Target, the ligand-binding domain of an AraC-type transcription regulator from Mesorhizobium sp.: MQQGPSSLMVAALRSIDHLPLEHRDKAWLDWFEELSLSASVDDQPIPRGTMHLRAANATTRLADVSGTPQRIVPMRRDHGILFALIVAGRGRLVAPHQAFDLADGDMMVLGTADDWSMTFRSDFRAFILQAAAGPLGARLGRSGIRLPKVLGV

Starting minibinder, 91 residues: MKIKLKANIYVFDGDNVQLLNGTISFDIKDEEKEEEKYEEAFLELLGIDPSDVYENAYFFSDEDEGVLAVALENDDDDEEMIFIRYKVIER

The two are predicted to dock like this:
Amino acid sequence: MQQGPSSLMVAALRSIDHLPLEHRDKAWLDWFEELSLSASVDDQPIPRGTMHLRAANATTRLADVSGTPQRIVPMRRDHGILFALIVAGRGRLVAPHQAFDLADGDMMVLGTADDWSMTFRSDFRAFILQAAAGPLGARLGRSGIRLPKVLGV
Amino acid sequence: MKIKLKANIYVFDGDNVQLLNGTISFDIKDEEKEEEKYEEAFLELLGIDPSDVYENAYFFSDEDEGVLAVALENDDDDEEMIFIRYKVIER
């Protein structure tokens, strides 16, 4: 039954909260890998937040991620584009010659094969769209466009 | 029912990222799905022909806010990605 935004999301989503507790730590890491990202590993078996994840199509993934302070880096295996909107939280994005403070409302465009790290120093919530190599990714890879890009509110 | 949304609209055309801010109001019938109506409203606001939408995606986080992503392909093979964070401020 789709009776509103939350109901529609449940019909199309996987959620860490629906998994047995003993599976959540691994799922957190595995689901980040589906986004071509690697989150910091903790020796604690407790999940570092929750994630609602779905495929929008064969090449596009969507995630609503809520987490505790942690570090996120690209896996750097395949060329892809990641759009990330910071709904809430404070952090820092660092690349070889650039660094950006991150706050509520900031939008980032990142390459999943590029050298960057994102560290949240607070609890955070972010919407992520990850697109694999398709027309947009191929064009961006050929255009000489410089990533990362950050647009603040 | 009248809906008013506040939105931050992020337009990425491959070279640039632009931020647009605004509010939009429209009527919704009881039987209509809000997410479909929101997309229609934003496309109309931005002057975008629905037939130009190459791909869209919705990610709603709760009743009062969400994110819509729209990928467009224009006549010159330039792609645009539009990312809309919206909040419902009146129902």
């Amino acid at each position: 039954m789709q009776q509103g935004p939350s109901s529609l999301m449940v019909a199309a989503l996987r959620s860490i909260d629906h998994l047995p507790l003993e599976h959540r730590d691994k799922a957190w890491l595995d689901w980040f890998e589906e986004l071509s990202l690697s989150a910091s590993v903790d020796d604690q078996p407790i999940p570092r937040g929750t994630m609602h994840l779905r495929a929008a199509n064969a090449t596009t993934r969507l995630a609503d991620v809520s987490g505790t302070p942690q570090r996120i880096v690209p896996m750097r295996r395949d060329h892809g584009i990641l759009f990330a909107l910071i709904v809430a939280g404070r952090g820092r994005l660092v690349a070889p010659h650039q660094a950006f403070d991150l706050a509520d409302g900031d939008m980032m465009v990142l390459g999943t094969a590029d050298d960057w790290s994102m560290t949240f120093r607070s609890d955070f919530r972010a919407f992520i769209l990850q697109a694999a190599a398709g027309p947009l990714g191929a064009r961006l890879g050929r255009s000489g466009i410089r990533l990362p890009k950050v647009l603040g509110v | 029912m009248k809906i008013k949304l506040k939105a931050n609209i992020y337009v990425f055309d491959g070279d640039n990222v632009q931020l647009l801010n605004g509010t939009i109001s429209f009527d919704i019938k009881d039987e209509e799905k809000e997410e479909e109506k929101y997309e229609e409203a934003f496309l109309e606001l931005l002057g975008i022909d629905p037939s130009d939408v190459y791909e869209n995606a919705y990610f709603f986080s709760d009743e009062d806010e969400g994110v819509l992503a729209v990928a467009l392909e224009n006549d010159d093979d330039d792609e645009e990605m539009i990312f809309i964070r919206y909040k419902v401020i009146e129902r």

The binder's strands lay against a largely hydrophobic sheet on the target, including F83, L85, M107, V109 and F127, with a helix carrying P135, L136 and R139 alongside. All structures and binding changes were computed, and none was measured at the bench. Each round made swaps in the template, the best binder so far, and was compared with it.

## Round 1

F12->L + E63->S weakened predicted binding. Binder F12 had rested on target F83 and V109, while E63 had no stable partner. The variant could not be placed reliably. Leucine may have underfilled the hydrophobic site, but the swaps were not separated.

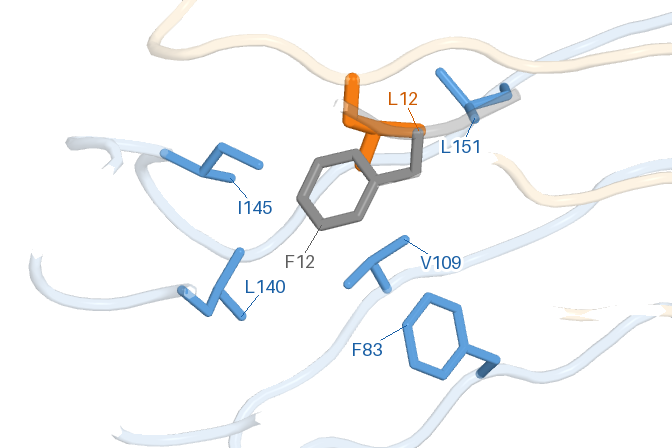
F12->L near target F83, V109 and L151, with the old side chain gray, the new one orange and the target blue. Here and below, any dashes link polar atoms that lie close in one sampled model; a bond that most other predictions lack is treated as absent in the text.

## Round 2

With G14->A + Y58->E, predicted binding was weaker. Binder G14 had grazed target L140, S143 and I145, and Y58 had hydrogen-bonded through its backbone to target R54. No dependable pose emerged; either a stiffer loop or a charge replacing the ring could have been responsible.

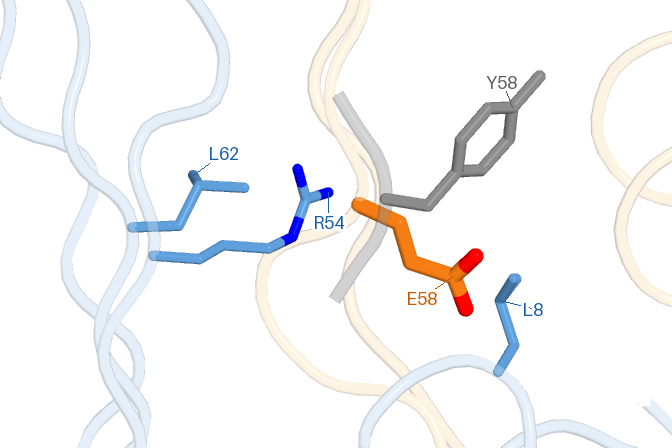
Y58->E, overlaid on the template's pose, near target L8, R54 and L62.

## Round 3

L19->F gave weaker predicted binding. The binder's leucine had packed against target V153, and with phenylalanine the placement became uncertain. A rigid ring may have fitted this edge of the site less well.

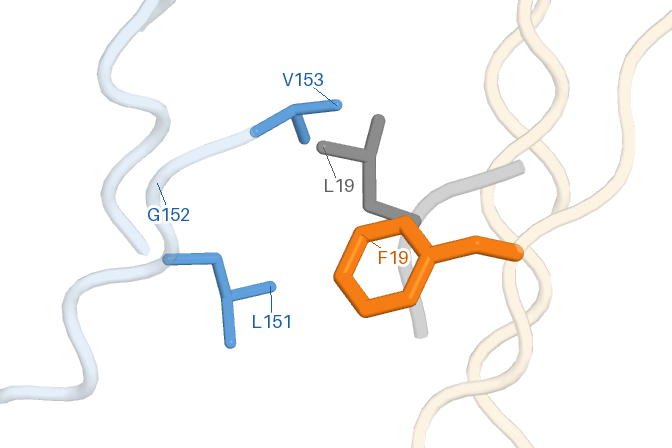
L19->F beside target L151, G152 and V153.

## Round 4

Predicted binding weakened with D78->E + E79->K. Binder D78 had formed a salt bridge with target R139, while E79 had touched target P135 and L136 and hydrogen-bonded to the L136 backbone. The new pose was unresolved, though a lysine near that arginine plausibly added repulsion.

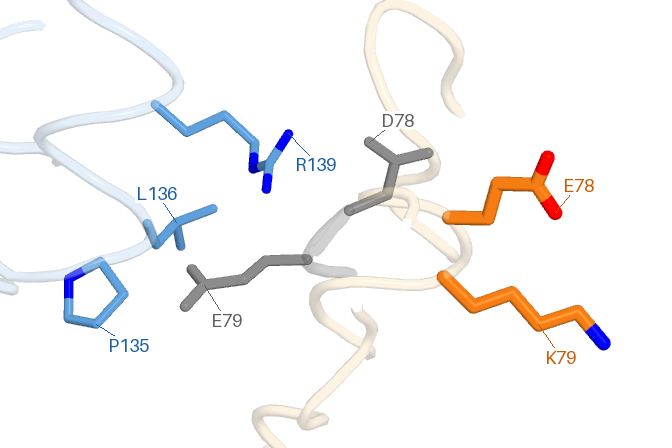
D78->E + E79->K, overlaid on the template's pose, near target P135, L136 and R139.

## Round 5

D15->I + Q18->D left predicted binding weaker, with no trustworthy pose. Binder D15 had only brushed target I145 and K149, and Q18 had no lasting contact. These sparse contacts did not explain the result.

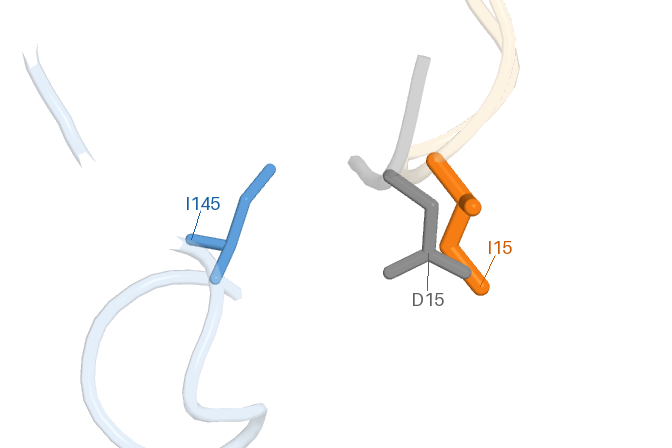
D15->I, overlaid on the template's pose, beside target I145.

## Round 6

D62->S + E79->D strengthened predicted binding and became the template. Binder position 62 lacked a stable contact before and after. The shorter acid at 79 left target P135 and L136 for a salt bridge with target R139. As the binder shifted, its E73 also paired with R139, while its M81 lost target L136. Better charge pairing was a plausible cause, though neither swap was tried alone.

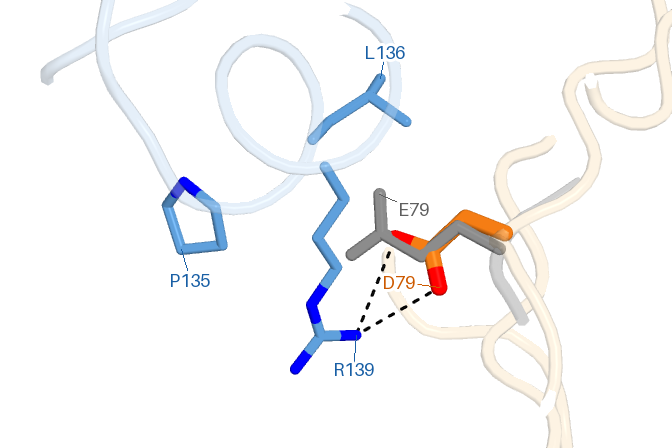
E79->D near target P135, L136 and R139.

## Round 7

After E39->D, predicted binding was weaker. This binder helix position had skimmed target P5, S6 and S7, and aspartate still skimmed the last two. Elsewhere, binder E73 lost its salt bridge to target R139, so the cost may have been indirect.

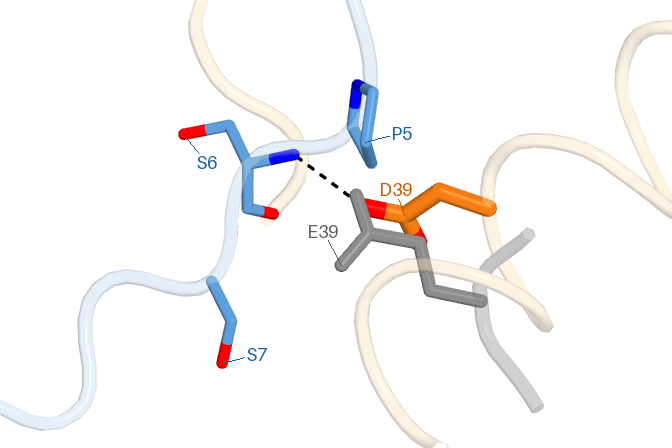
E39->D near target P5, S6 and S7.

## Round 8

Y10->V made predicted binding much weaker. On the binder's first strand, Y10 had covered target L85, M107, L151 and V153 and hydrogen-bonded to the target's G105 backbone. Valine, with neither that reach nor a hydroxyl, yielded no reliable pose, suggesting that hydrophobicity alone was insufficient.

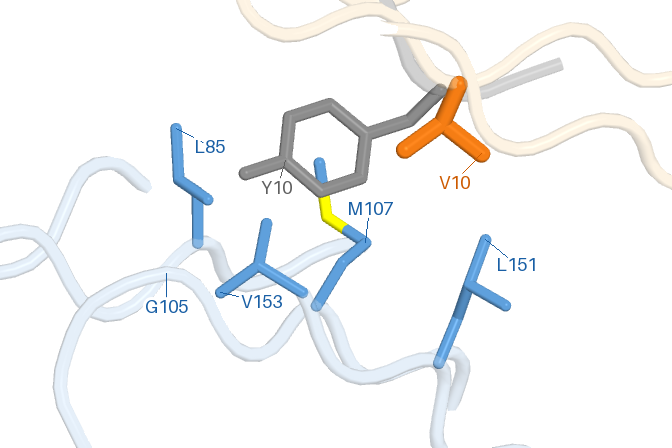
Y10->V, overlaid on the template's pose, near target L85, G105, M107, L151 and V153.

## Round 9

Y54->A + E73->F resulted in weaker predicted binding. Binder Y54 had leaned on target P135 and E73 had paired with target R139; neither replacement held a contact. The binder moved, its M81 reached target L140, and its D79 lost the bridge to R139. Losing both charge pairs probably contributed.

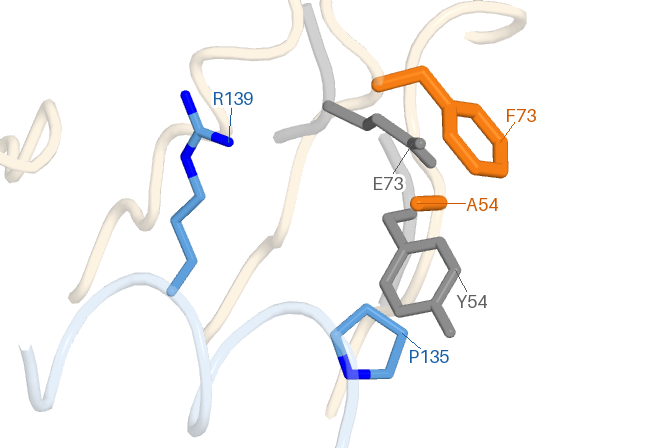
Y54->A + E73->F near target P135 and R139.

## Round 10

Predicted binding was far weaker with F12->L + F83->L. Binder F12 had packed against target F83, M107 and V109, and the binder's own F83 against target F83, M107 and L129. The variant had no settled placement. Two leucines probably covered this shared patch less fully than two rings.

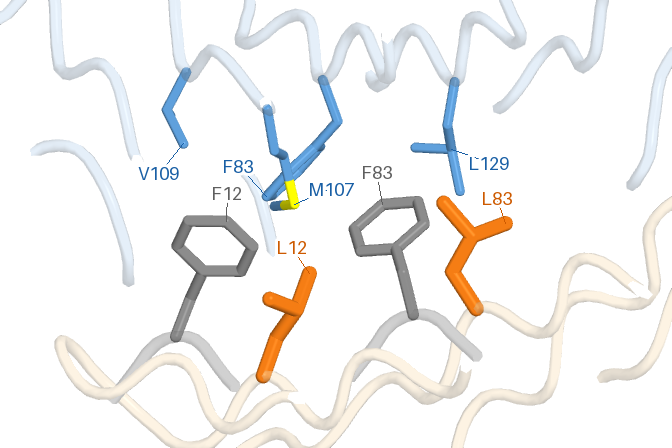
Binder F12->L + F83->L near target F83, M107, V109 and L129.

## Round 11

E39->M + R85->K sharply weakened predicted binding and left the pose uncertain. Binder E39 had lightly touched target P5, S6 and S7, while R85 had lain against target L85 and V87. Lysine kept the charge, so arginine's longer, flat-ended shape may have mattered, but the swap at 39 could also have contributed.

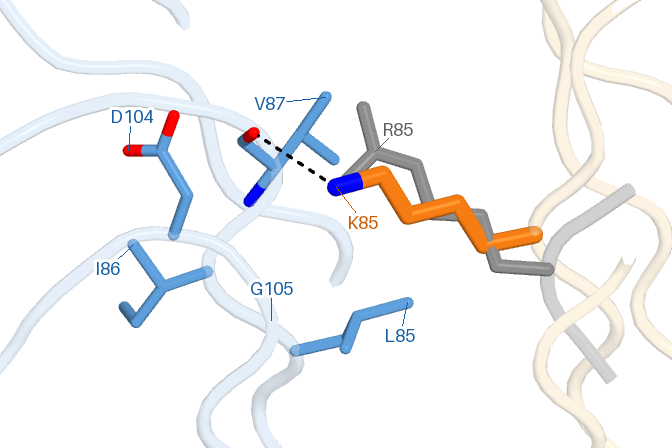
R85->K near target L85, V87 and G105.

## Round 12

A69->F made predicted binding stronger and was carried forward. On the binder's fourth strand, alanine had scarcely reached target L129. Phenylalanine contacted target F83, L129 and L136, apparently filling spare hydrophobic space between sheet and helix. The pose adjusted, and binder D15 gained hydrogen bonds with target R146 and K149. Some packing was lost, including binder F12 against target M107.

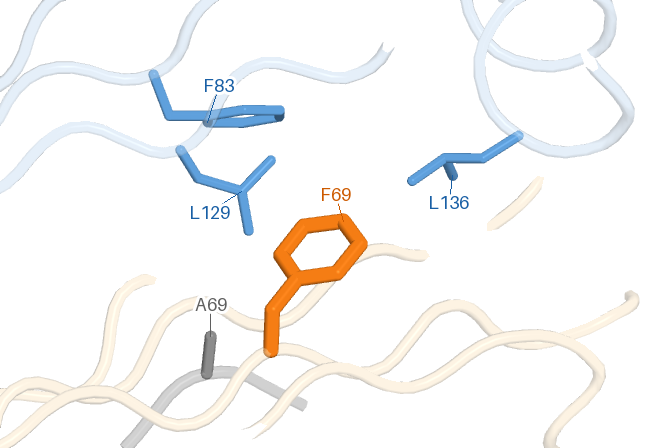
A69->F among target F83, L129 and L136.

## Round 13

With E65->Q, predicted binding became much weaker. Binder E65 had formed a salt bridge with target R125 and rested on target F127, despite the like charge of target D64 nearby. Glutamine only grazed target V87, and in the shifted pose binder D15 lost its new hydrogen bonds. Since the two side chains are similar in size, the charge probably mattered.

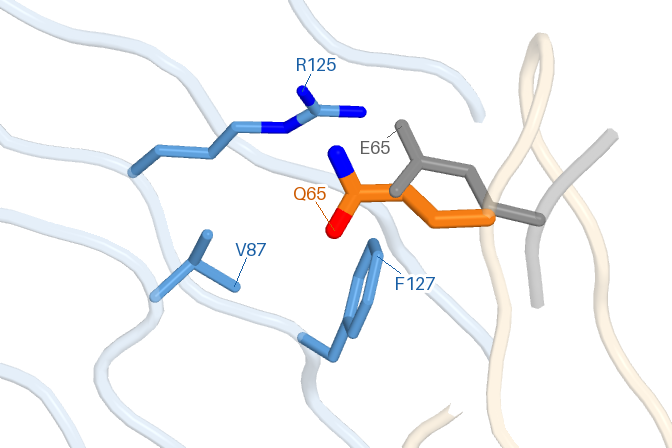
E65->Q near target V87, R125 and F127.

## Round 14

E55->D + M81->F gave much stronger predicted binding and became the template. Binder E55 had hydrogen-bonded to target N57 and touched target L136; aspartate only brushed N57. On the binder's fifth strand, M81 had contacted target F83 and L140, whereas phenylalanine lay against target R139, L140 and S143.

The binder resettled, its Y10, F12 and V17 gaining target L151, M107 and K149 respectively, while its F59 lost target L13, H52 and R54. A broad ring can suit both leucine and arginine's long side chain, but the gain belonged to the pair of swaps.

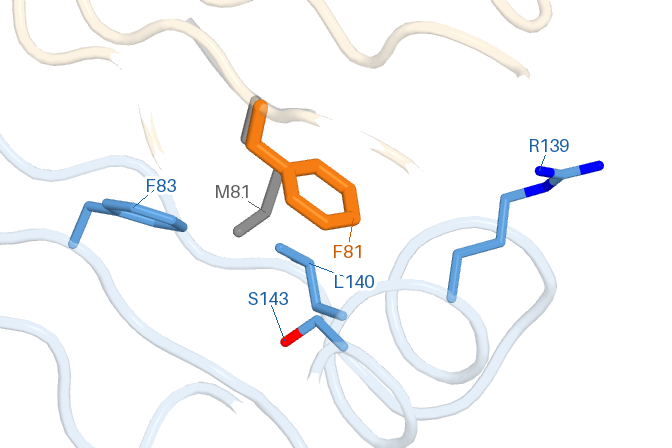
M81->F near target F83, R139, L140 and S143.

## Round 15

Y10->F + F81->L left predicted binding far weaker. Binder position 10 kept target M107 but lost L151, and position 81 kept target L140 but lost R139 and S143. The pose moved, also separating binder E73 from target R139. Reduced coverage was a likely cause, though each swap's share was unknown.

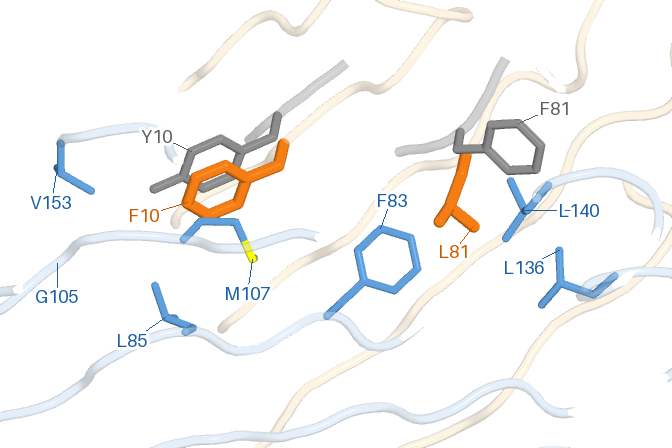
Y10->F + F81->L near target L85, M107, L136 and L140.

## Round 16

F12->Q greatly weakened predicted binding. Binder F12 had nestled among target F83, M107, V109, I145 and L151, and the glutamine variant could not be positioned with confidence. A polar amide presumably suited this greasy pocket poorly. Together with the two leucine variants, this pointed to a preference for the ring.

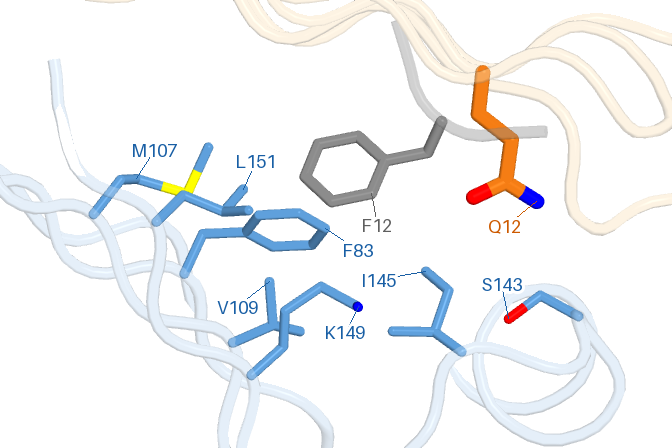
F12->Q, overlaid on the template's pose, near target F83, M107, V109, I145 and L151.

## What the predictions favored

The best design came from round 14 and carried E55->D + D62->S + A69->F + E79->D + M81->F. Its modelled interface was confident, and its predicted binding was much stronger than the starting binder's.

Final sequence: MKIKLKANIYVFDGDNVQLLNGTISFDIKDEEKEEEKYEEAFLELLGIDPSDVYDNAYFFSSEDEGVLFVALENDDDDDEFIFIRYKVIER

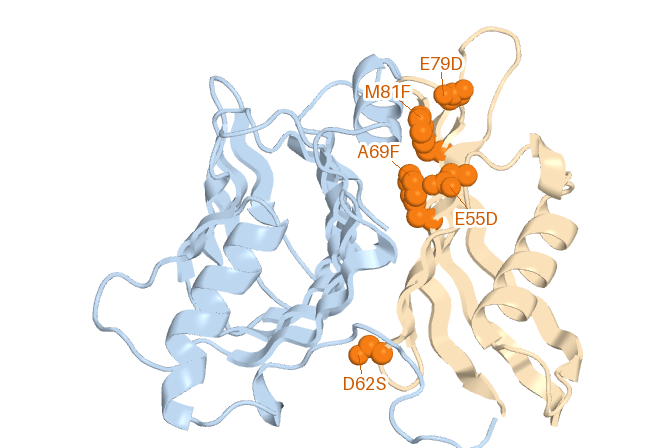
The final complex, with the target pale blue, the binder pale orange and side chains that differ from the start as orange spheres.

The predictions favored aromatic coverage of the target's hydrophobic face. Single swaps supported binder Y10 over target M107 and L151, F12 in the pocket around target V109, and F69 against target F83, L129 and L136. Paired swaps suggested keeping binder F81 against target L140, and binder F83 and R85 by target L85. Binder Y58 and F60 also packed broadly around target L62, though F60 was never varied.

Around this core, the predictions favored acids facing the target's basic residues: binder E65 with R125, E73 and D79 with R139, and D15 with R146 and K149. They disfavored shrinking the core rings, putting a polar group at binder position 12 and removing those acids. Added bulk helped at binder position 69, where there seemed to be room, but position 19 did better with leucine than with a ring.